The target was a DUF1285 domain-containing protein from Bacillota: MYITEIKIGRDGKWYANGNEMFRLPIVNLFARHLERDENGGYYIHLREETFPVVVEDAPFYAIGIDESQEDLTLVFHDRQEMKITEPMKIHFVGDVPYITFRWEGDTRLSRGVYWRMSEYFEQRGDDIYIVPPKKN

The starting design was a 70-residue minibinder: MISKEIEKALEKLEEELEEVYEKMANGGLSEDEAVEAIEGLFDKFYDKFPDNAKEIFQIVLSHLVDPSQR

The two are predicted to dock like this:
């Protein structure tokens, strides 16, 4: 099958020619190599090759949280992890919360993750921040 | 136009990619090991056949989908 479209859906899942990509190791590989051009378009970049990626909402989607460590760690659908080590602003579009991994507001929080993180929320002016526990 | 050598290389790449998934499904590789193996396969074939990088990339892209959906 010749692939003509790669899409990251509103659910954070990856699709190839409209078919859900179930092979998460390849999703992880491609997500690690995701880049954004000057016009806000996304593409996979491996060696000298690029392939455009259609993003319906956000390129990253946090579906899990690990609080058992000293750090507050988010787990993405694509299996990447993000440690929150400094206060992080939540960007809202309507009622939908986003945070920043590589590009401002590029990571959507699942409803479950958002709810579980609420104990770390601090109001700072008109904004809400996720403030991780101090390591000391 | 794809040479016979390239056709065989692409078939081999497909076989090796499928072997990675079979090993992972059987518990013989972790997810992290599978990711490294897949990237290693891409790099290996890319280095051997740089003029066919697009075809090699397409093989990896096409293996994103469960075989039952291909």

The site centred on a hydrophobic patch formed by the target's Pro25, Ile26, Leu29, Phe30, Leu46 and Phe51, bordered by its N-terminus and by charged residues including Arg23, Arg47, Glu49 and Arg79. All three binder helices touched it. Each round applied edits to the template, the best design so far. The structures and binding effects described here, however plausible, were predicted rather than measured.

Round 1 introduced Lys54Ser and Ser62Gln, and predicted affinity was higher. Binder position 54 exchanged a salt bridge to target Glu49 for a hydrogen bond involving backbone. The longer Gln62 lay against target Met1 and Ile3, which serine had only grazed, and hydrogen-bonded to the Met1 backbone. That reach may have helped, although the edits were not separated. Both entered the template.

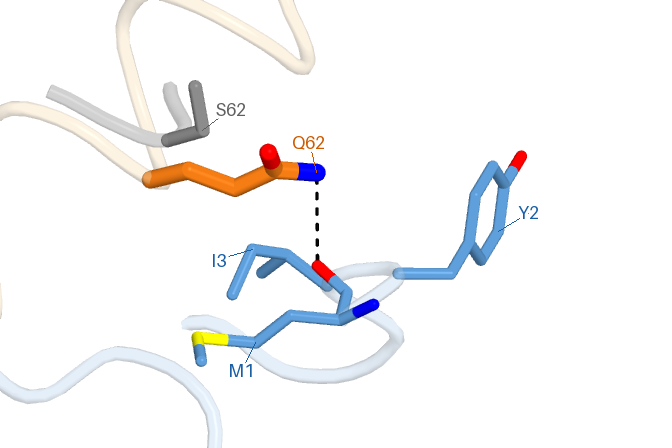
Ser62Gln is shown with the old side chain gray, the new one orange, and target Met1, Tyr2 and Ile3 blue. Only one of the repeated predictions is pictured each time, with dashes for its possible hydrogen bonds; only those that persist from model to model count as bonds in the text.

Round 2 tried Glu39Arg and Ala53Gly, which left predicted affinity about level and the template unchanged. Arginine kept glutamate's contact with target Leu29 and its hydrogen bond to His33, adding Leu46, while glycine nearly lost touch with target Glu49. Binder position 39 seemed to tolerate either charge.

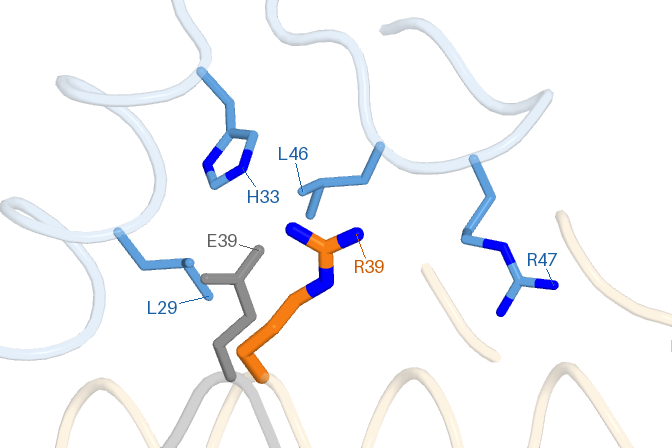
Glu39Arg is shown beside target Leu29, His33 and Leu46.

In round 3, Glu18Val, Ala53Glu and Asp66Phe underperformed in silico. Valine gave up the salt bridge to target Arg23, the new glutamate sat near the like-charged target Glu49, and phenylalanine found no lasting partner. Poorer electrostatics was a plausible cause.

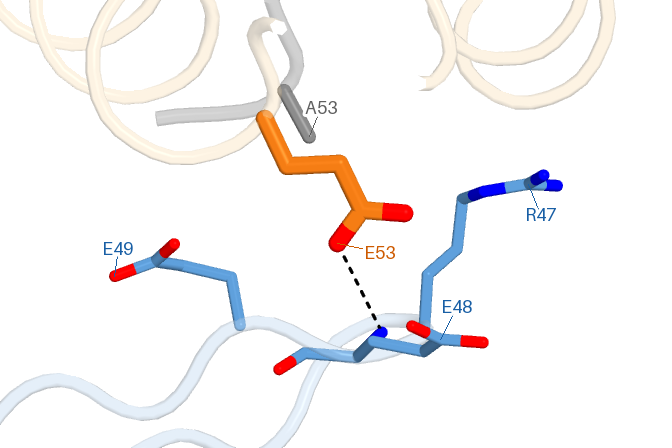
Ala53Glu is shown near target Arg47, Glu48 and Glu49.

Round 4 combined Glu31Asp, Glu39Gln and Asp66Ser and came out behind in the prediction. The shorter aspartate retained the salt bridge to target Arg79, but neither the packing against it nor the hydrogen bond to Asn28, which perhaps mattered. Glutamine preserved its predecessor's contacts, and binder position 66 had little to lose.

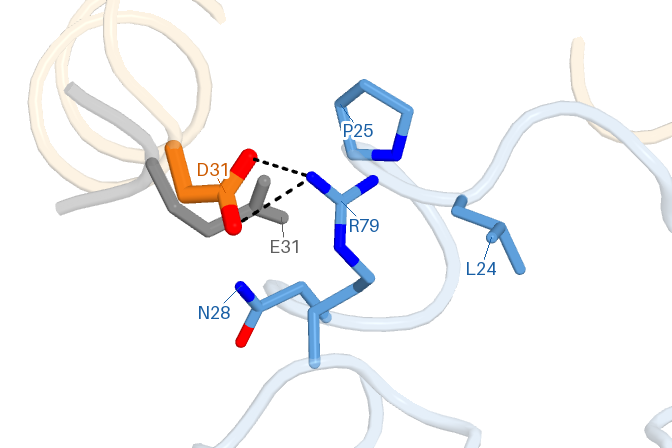
Glu31Asp is shown with target Asn28 and Arg79.

With Ile38Pro, Asp43Gly and Gln62Ser in round 5, predicted affinity was far lower. The binder lost isoleucine's grip on target Pro25 and Ile26, a salt bridge to Arg47 and the hydrogen bond to Met1. Proline and glycine, both poor helix formers, may also have destabilized its second helix.

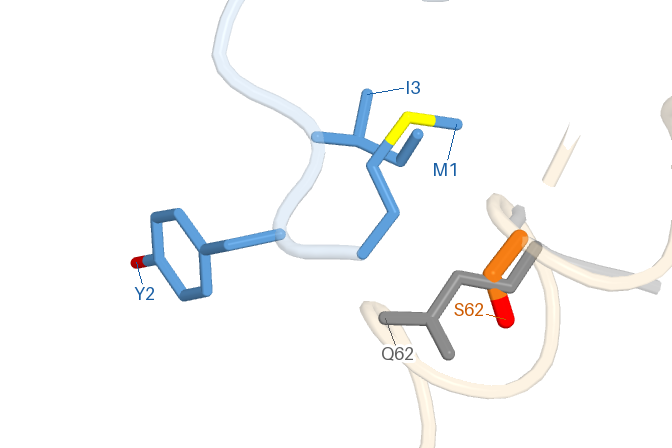
Gln62Ser is shown beside target Met1, Tyr2 and Ile3.

Round 6, with Asp43Met and Ser54Arg, underperformed the template in silico. Methionine rested against target Arg47 but could not pair with its charge as aspartate had, and arginine lost serine's hydrogen bond to target Glu49. Either missing polar interaction could have contributed.

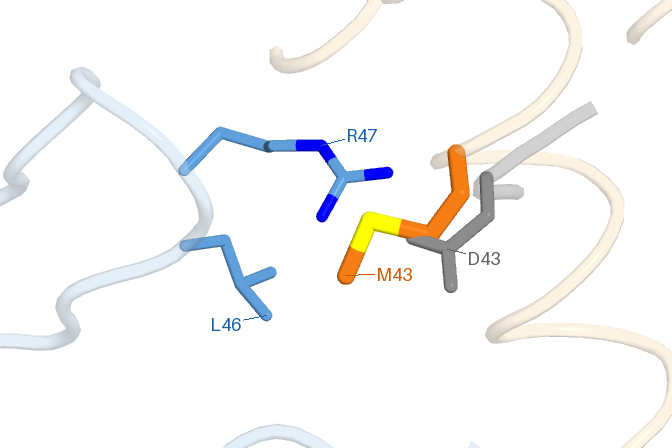
Asp43Met is shown next to target Leu46 and Arg47.

Glu31Asn, Glu39Asp and Ala53Phe lowered predicted affinity in round 7. Asparagine replaced the salt bridge to target Arg79 with a hydrogen bond to its backbone. Target Arg47 gained a bridge to binder Asp39 but lost one to binder Asp47, and the bond to target His33 disappeared. Phenylalanine's wider contact with target Leu46, Arg47 and Glu49 apparently did not compensate.

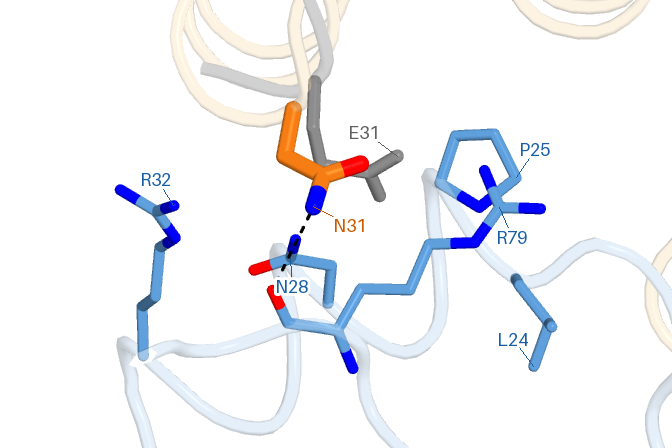
Glu31Asn is shown among target Pro25, Asn28 and Arg79.

Round 8 brought Tyr21Phe, Glu39Lys and Leu64Glu, and the prediction was roughly a tie. Phenylalanine extended tyrosine's contact with target Arg23 to Pro25 and Ile26, while lysine touched target His33 without the former hydrogen bond. Glutamate lost leucine's contact with target Phe30 but bonded to the backbone of Phe22 and Arg23. Gains and losses may have cancelled, and the template stayed.

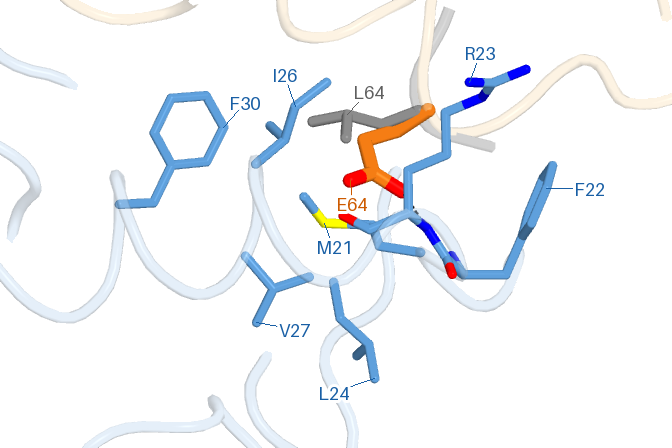
Leu64Glu is shown with target Phe22, Arg23, Ile26 and Phe30.

In round 9, Phe57Tyr, Leu61Arg and Gln69Glu came out far behind in the prediction. The ring at binder position 57 shifted from target Phe30 and Phe51 to Leu46 and Glu49. Arginine kept leucine's neighbours, target Ile3, Ile6, Phe30 and Phe51, but burying a charge among them was probably costly. Binder Glu69 only brushed the target.

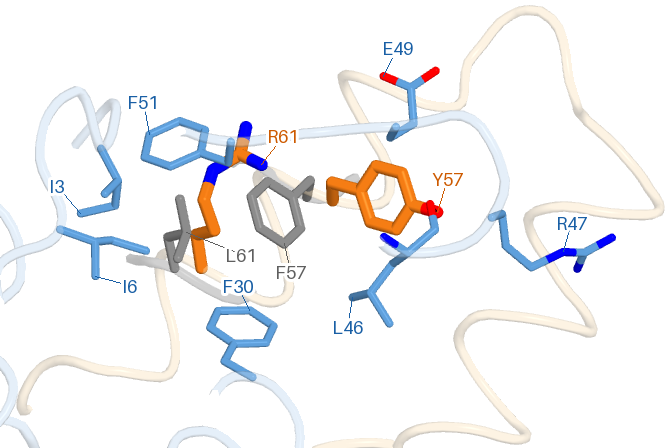
Leu61Arg and Phe57Tyr are shown with target Ile3, Ile6, Phe30 and Phe51.

Round 10 tested Asp43Tyr, Gln58Tyr and Val60Met, and predicted affinity fell sharply. The tyrosines still touched target Arg47 and Ile3, respectively, but the salt bridge to the first and the hydrogen bond to the second's backbone were gone. Methionine, like valine, made little contact. Bulk seemed a poor substitute for well-placed polar groups.

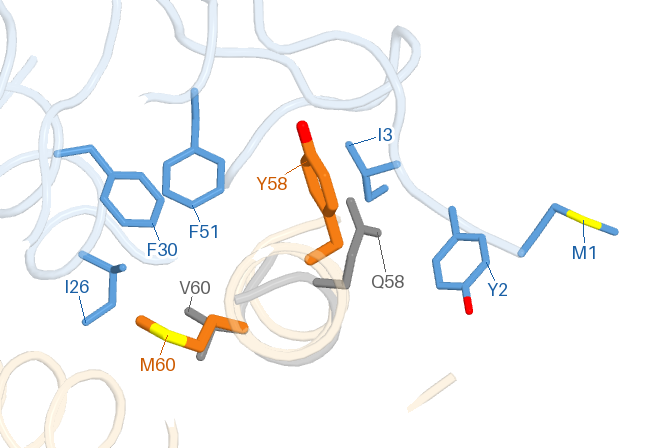
Gln58Tyr and Val60Met are shown near target Tyr2, Ile3 and Phe30.

Glu18Arg, Phe42Tyr and Gln69Leu, in round 11, underperformed heavily in silico. Charge reversal removed the salt bridge to target Arg23. Tyrosine left phenylalanine's hydrophobic partners, target Ile26 and Leu29, and bonded to the Leu46 backbone, while leucine gained a main-chain hydrogen bond with target Arg23. As in round 3, the lost bridge was a possible cause.

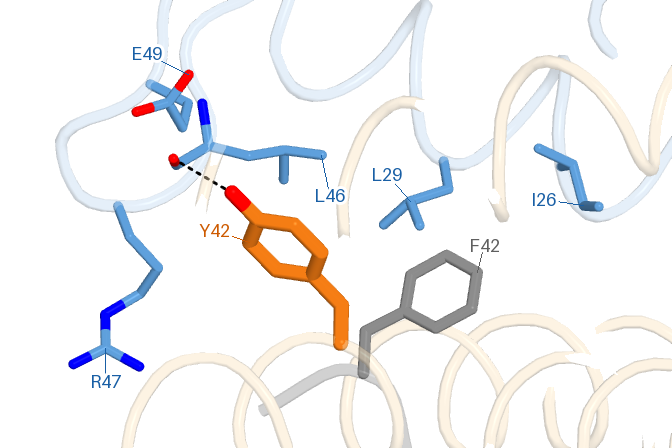
Phe42Tyr is shown among target Ile26, Leu29, Leu46 and Arg47.

Round 12 made Glu31Tyr, Val35Glu and Asp47Arg, giving lower predicted affinity. Tyrosine lay against target Pro25 and Arg79, and the new glutamate took over salt bridging to Arg79 but lost valine's contacts with target Leu29 and Arg32. Reversing the charge at binder position 47 broke its bridge to target Arg47. These losses may have outweighed any benefit from the ring.

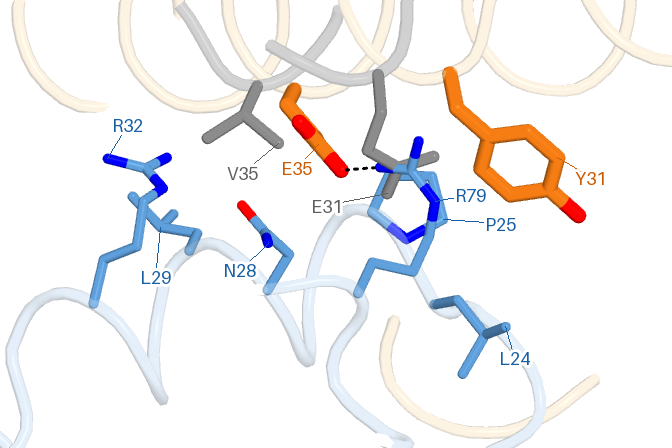
Val35Glu and Glu31Tyr are shown with target Pro25, Leu29 and Arg79.

Phe42Leu and Val65Pro came out behind in the prediction for round 13. The smaller leucine largely withdrew from target Ile26 and Leu29, and proline loosened valine's hold on target Ala16, Asn19 and Met21. Reduced packing was a likely explanation, though neither edit was tested alone.

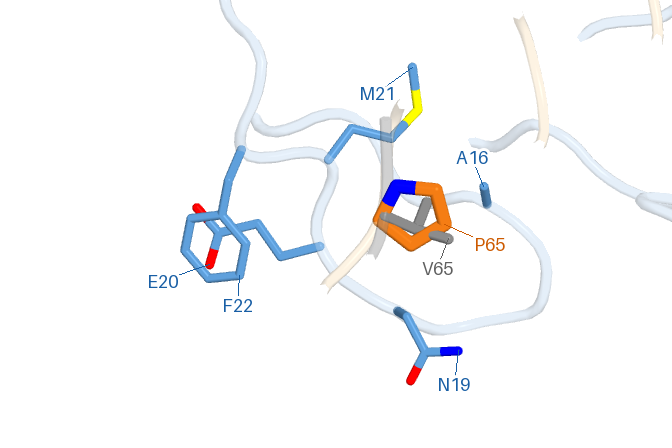
Val65Pro is shown beside target Ala16, Asn19 and Met21.

Round 14 combined Tyr21Phe, Glu31Phe and Val65Asn and outperformed the template in silico. Binder Phe21 again reached target Pro25 and Ile26. Binder Phe31 gave up glutamate's salt bridge and hydrogen bond to spread across target Leu24, Pro25, Asn28 and Arg79, while asparagine made less contact than valine. Better nonpolar coverage around target Pro25 plausibly paid for these losses. All three edits joined the template.

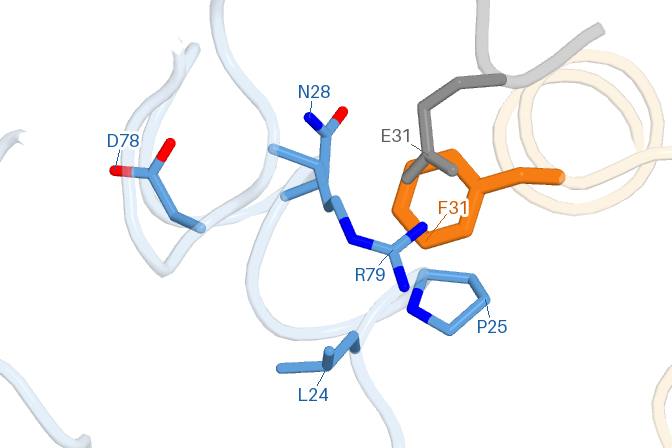
Glu31Phe is shown among target Leu24, Pro25, Asn28 and Arg79.

In round 15, Asp43Trp, His63Tyr and Asn65Trp had lower predicted affinity than the new template. Each ring added contact, including with target His33, Arg23 and Met1, respectively. However, binder Asp43's salt bridge to target Arg47 vanished, as did binder Glu18's to target Arg23, suggesting that the charge pairs were worth more than the added surface.

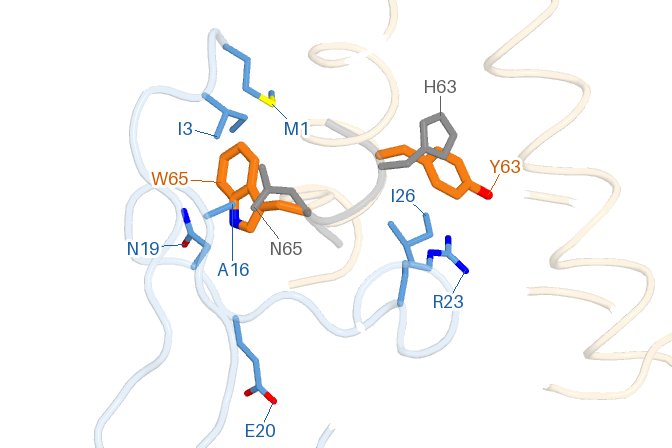
Asn65Trp and His63Tyr are shown near target Met1, Asn19 and Arg23.

Round 16 paired Gln58Val with Asn65Tyr and underperformed in silico. Neither new side chain held on to the target. Asparagine had made little contact anyway, so the likelier cost was losing glutamine's packing against target Tyr2 and Ile3 and its hydrogen bond to the Ile3 backbone.

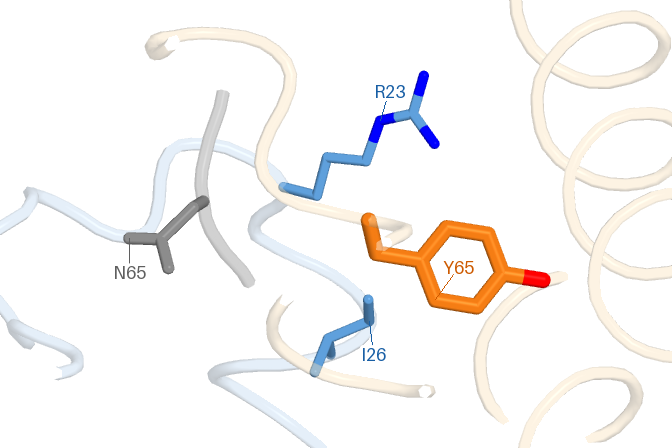
Asn65Tyr is shown with target Arg23 and Ile26, the old binder overlaid on the new pose.

Tyr46Arg, Phe57Lys and His63Asn put round 17 far behind in the prediction. Arginine traded tyrosine's packing and backbone hydrogen bond for a salt bridge to target Glu48, lysine paired with target Glu49, and asparagine bonded to target Arg23. These polar gains probably could not replace the aromatic packing, including phenylalanine's against target Phe30, Ile44 and Leu46.

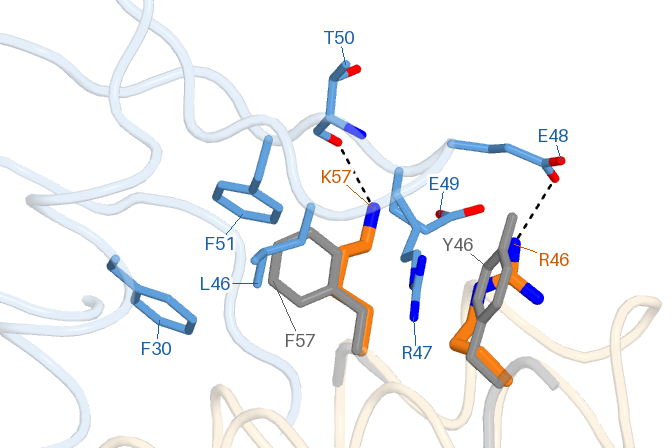
Phe57Lys and Tyr46Arg are shown with target Phe30, Glu48, Glu49 and Phe51.

The best design overall was the template from round 14: MISKEIEKALEKLEEELEEVFEKMANGGLSFDEAVEAIEGLFDKFYDKFPDNASEIFQIVLQHLNDPSQR

It carried Tyr21Phe, Glu31Phe, Lys54Ser, Ser62Gln and Val65Asn, and came out far ahead of the start in the prediction, with a confidently modelled interface.

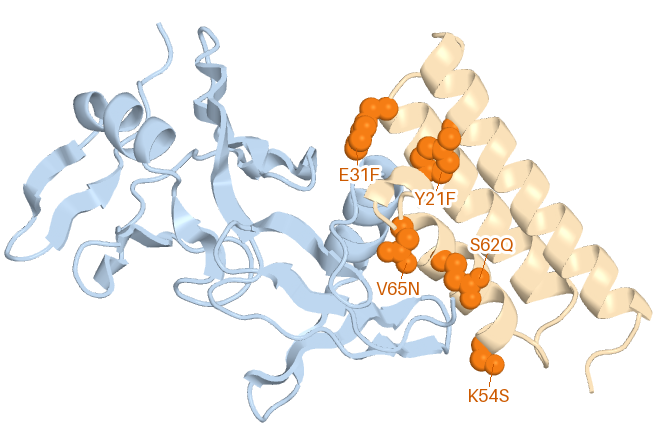
The final complex is shown with the target pale blue, the binder pale orange, and side chains that differ from the start as orange spheres.

Because edits always came in groups, the preferences of single positions remained inferences. The predictions favored a hydrophobic centre, with binder Phe57 and Leu61 against target Phe30 and Phe51, flanked by binder Phe42 and Tyr46. They also favored nonpolar cover for target Pro25 from binder Phe21, Phe31, Val35 and Ile38. At the rim they favored acids, with binder Glu18 facing target Arg23 and binder Asp43 and Asp47 facing target Arg47, along with glutamines at binder positions 58 and 62 reaching the target's N-terminus. They disfavored designs that put charge at binder positions 57 or 61, placed proline and glycine in the second helix, or exchanged those rim acids or Gln58 for side chains unable to make the same polar bonds.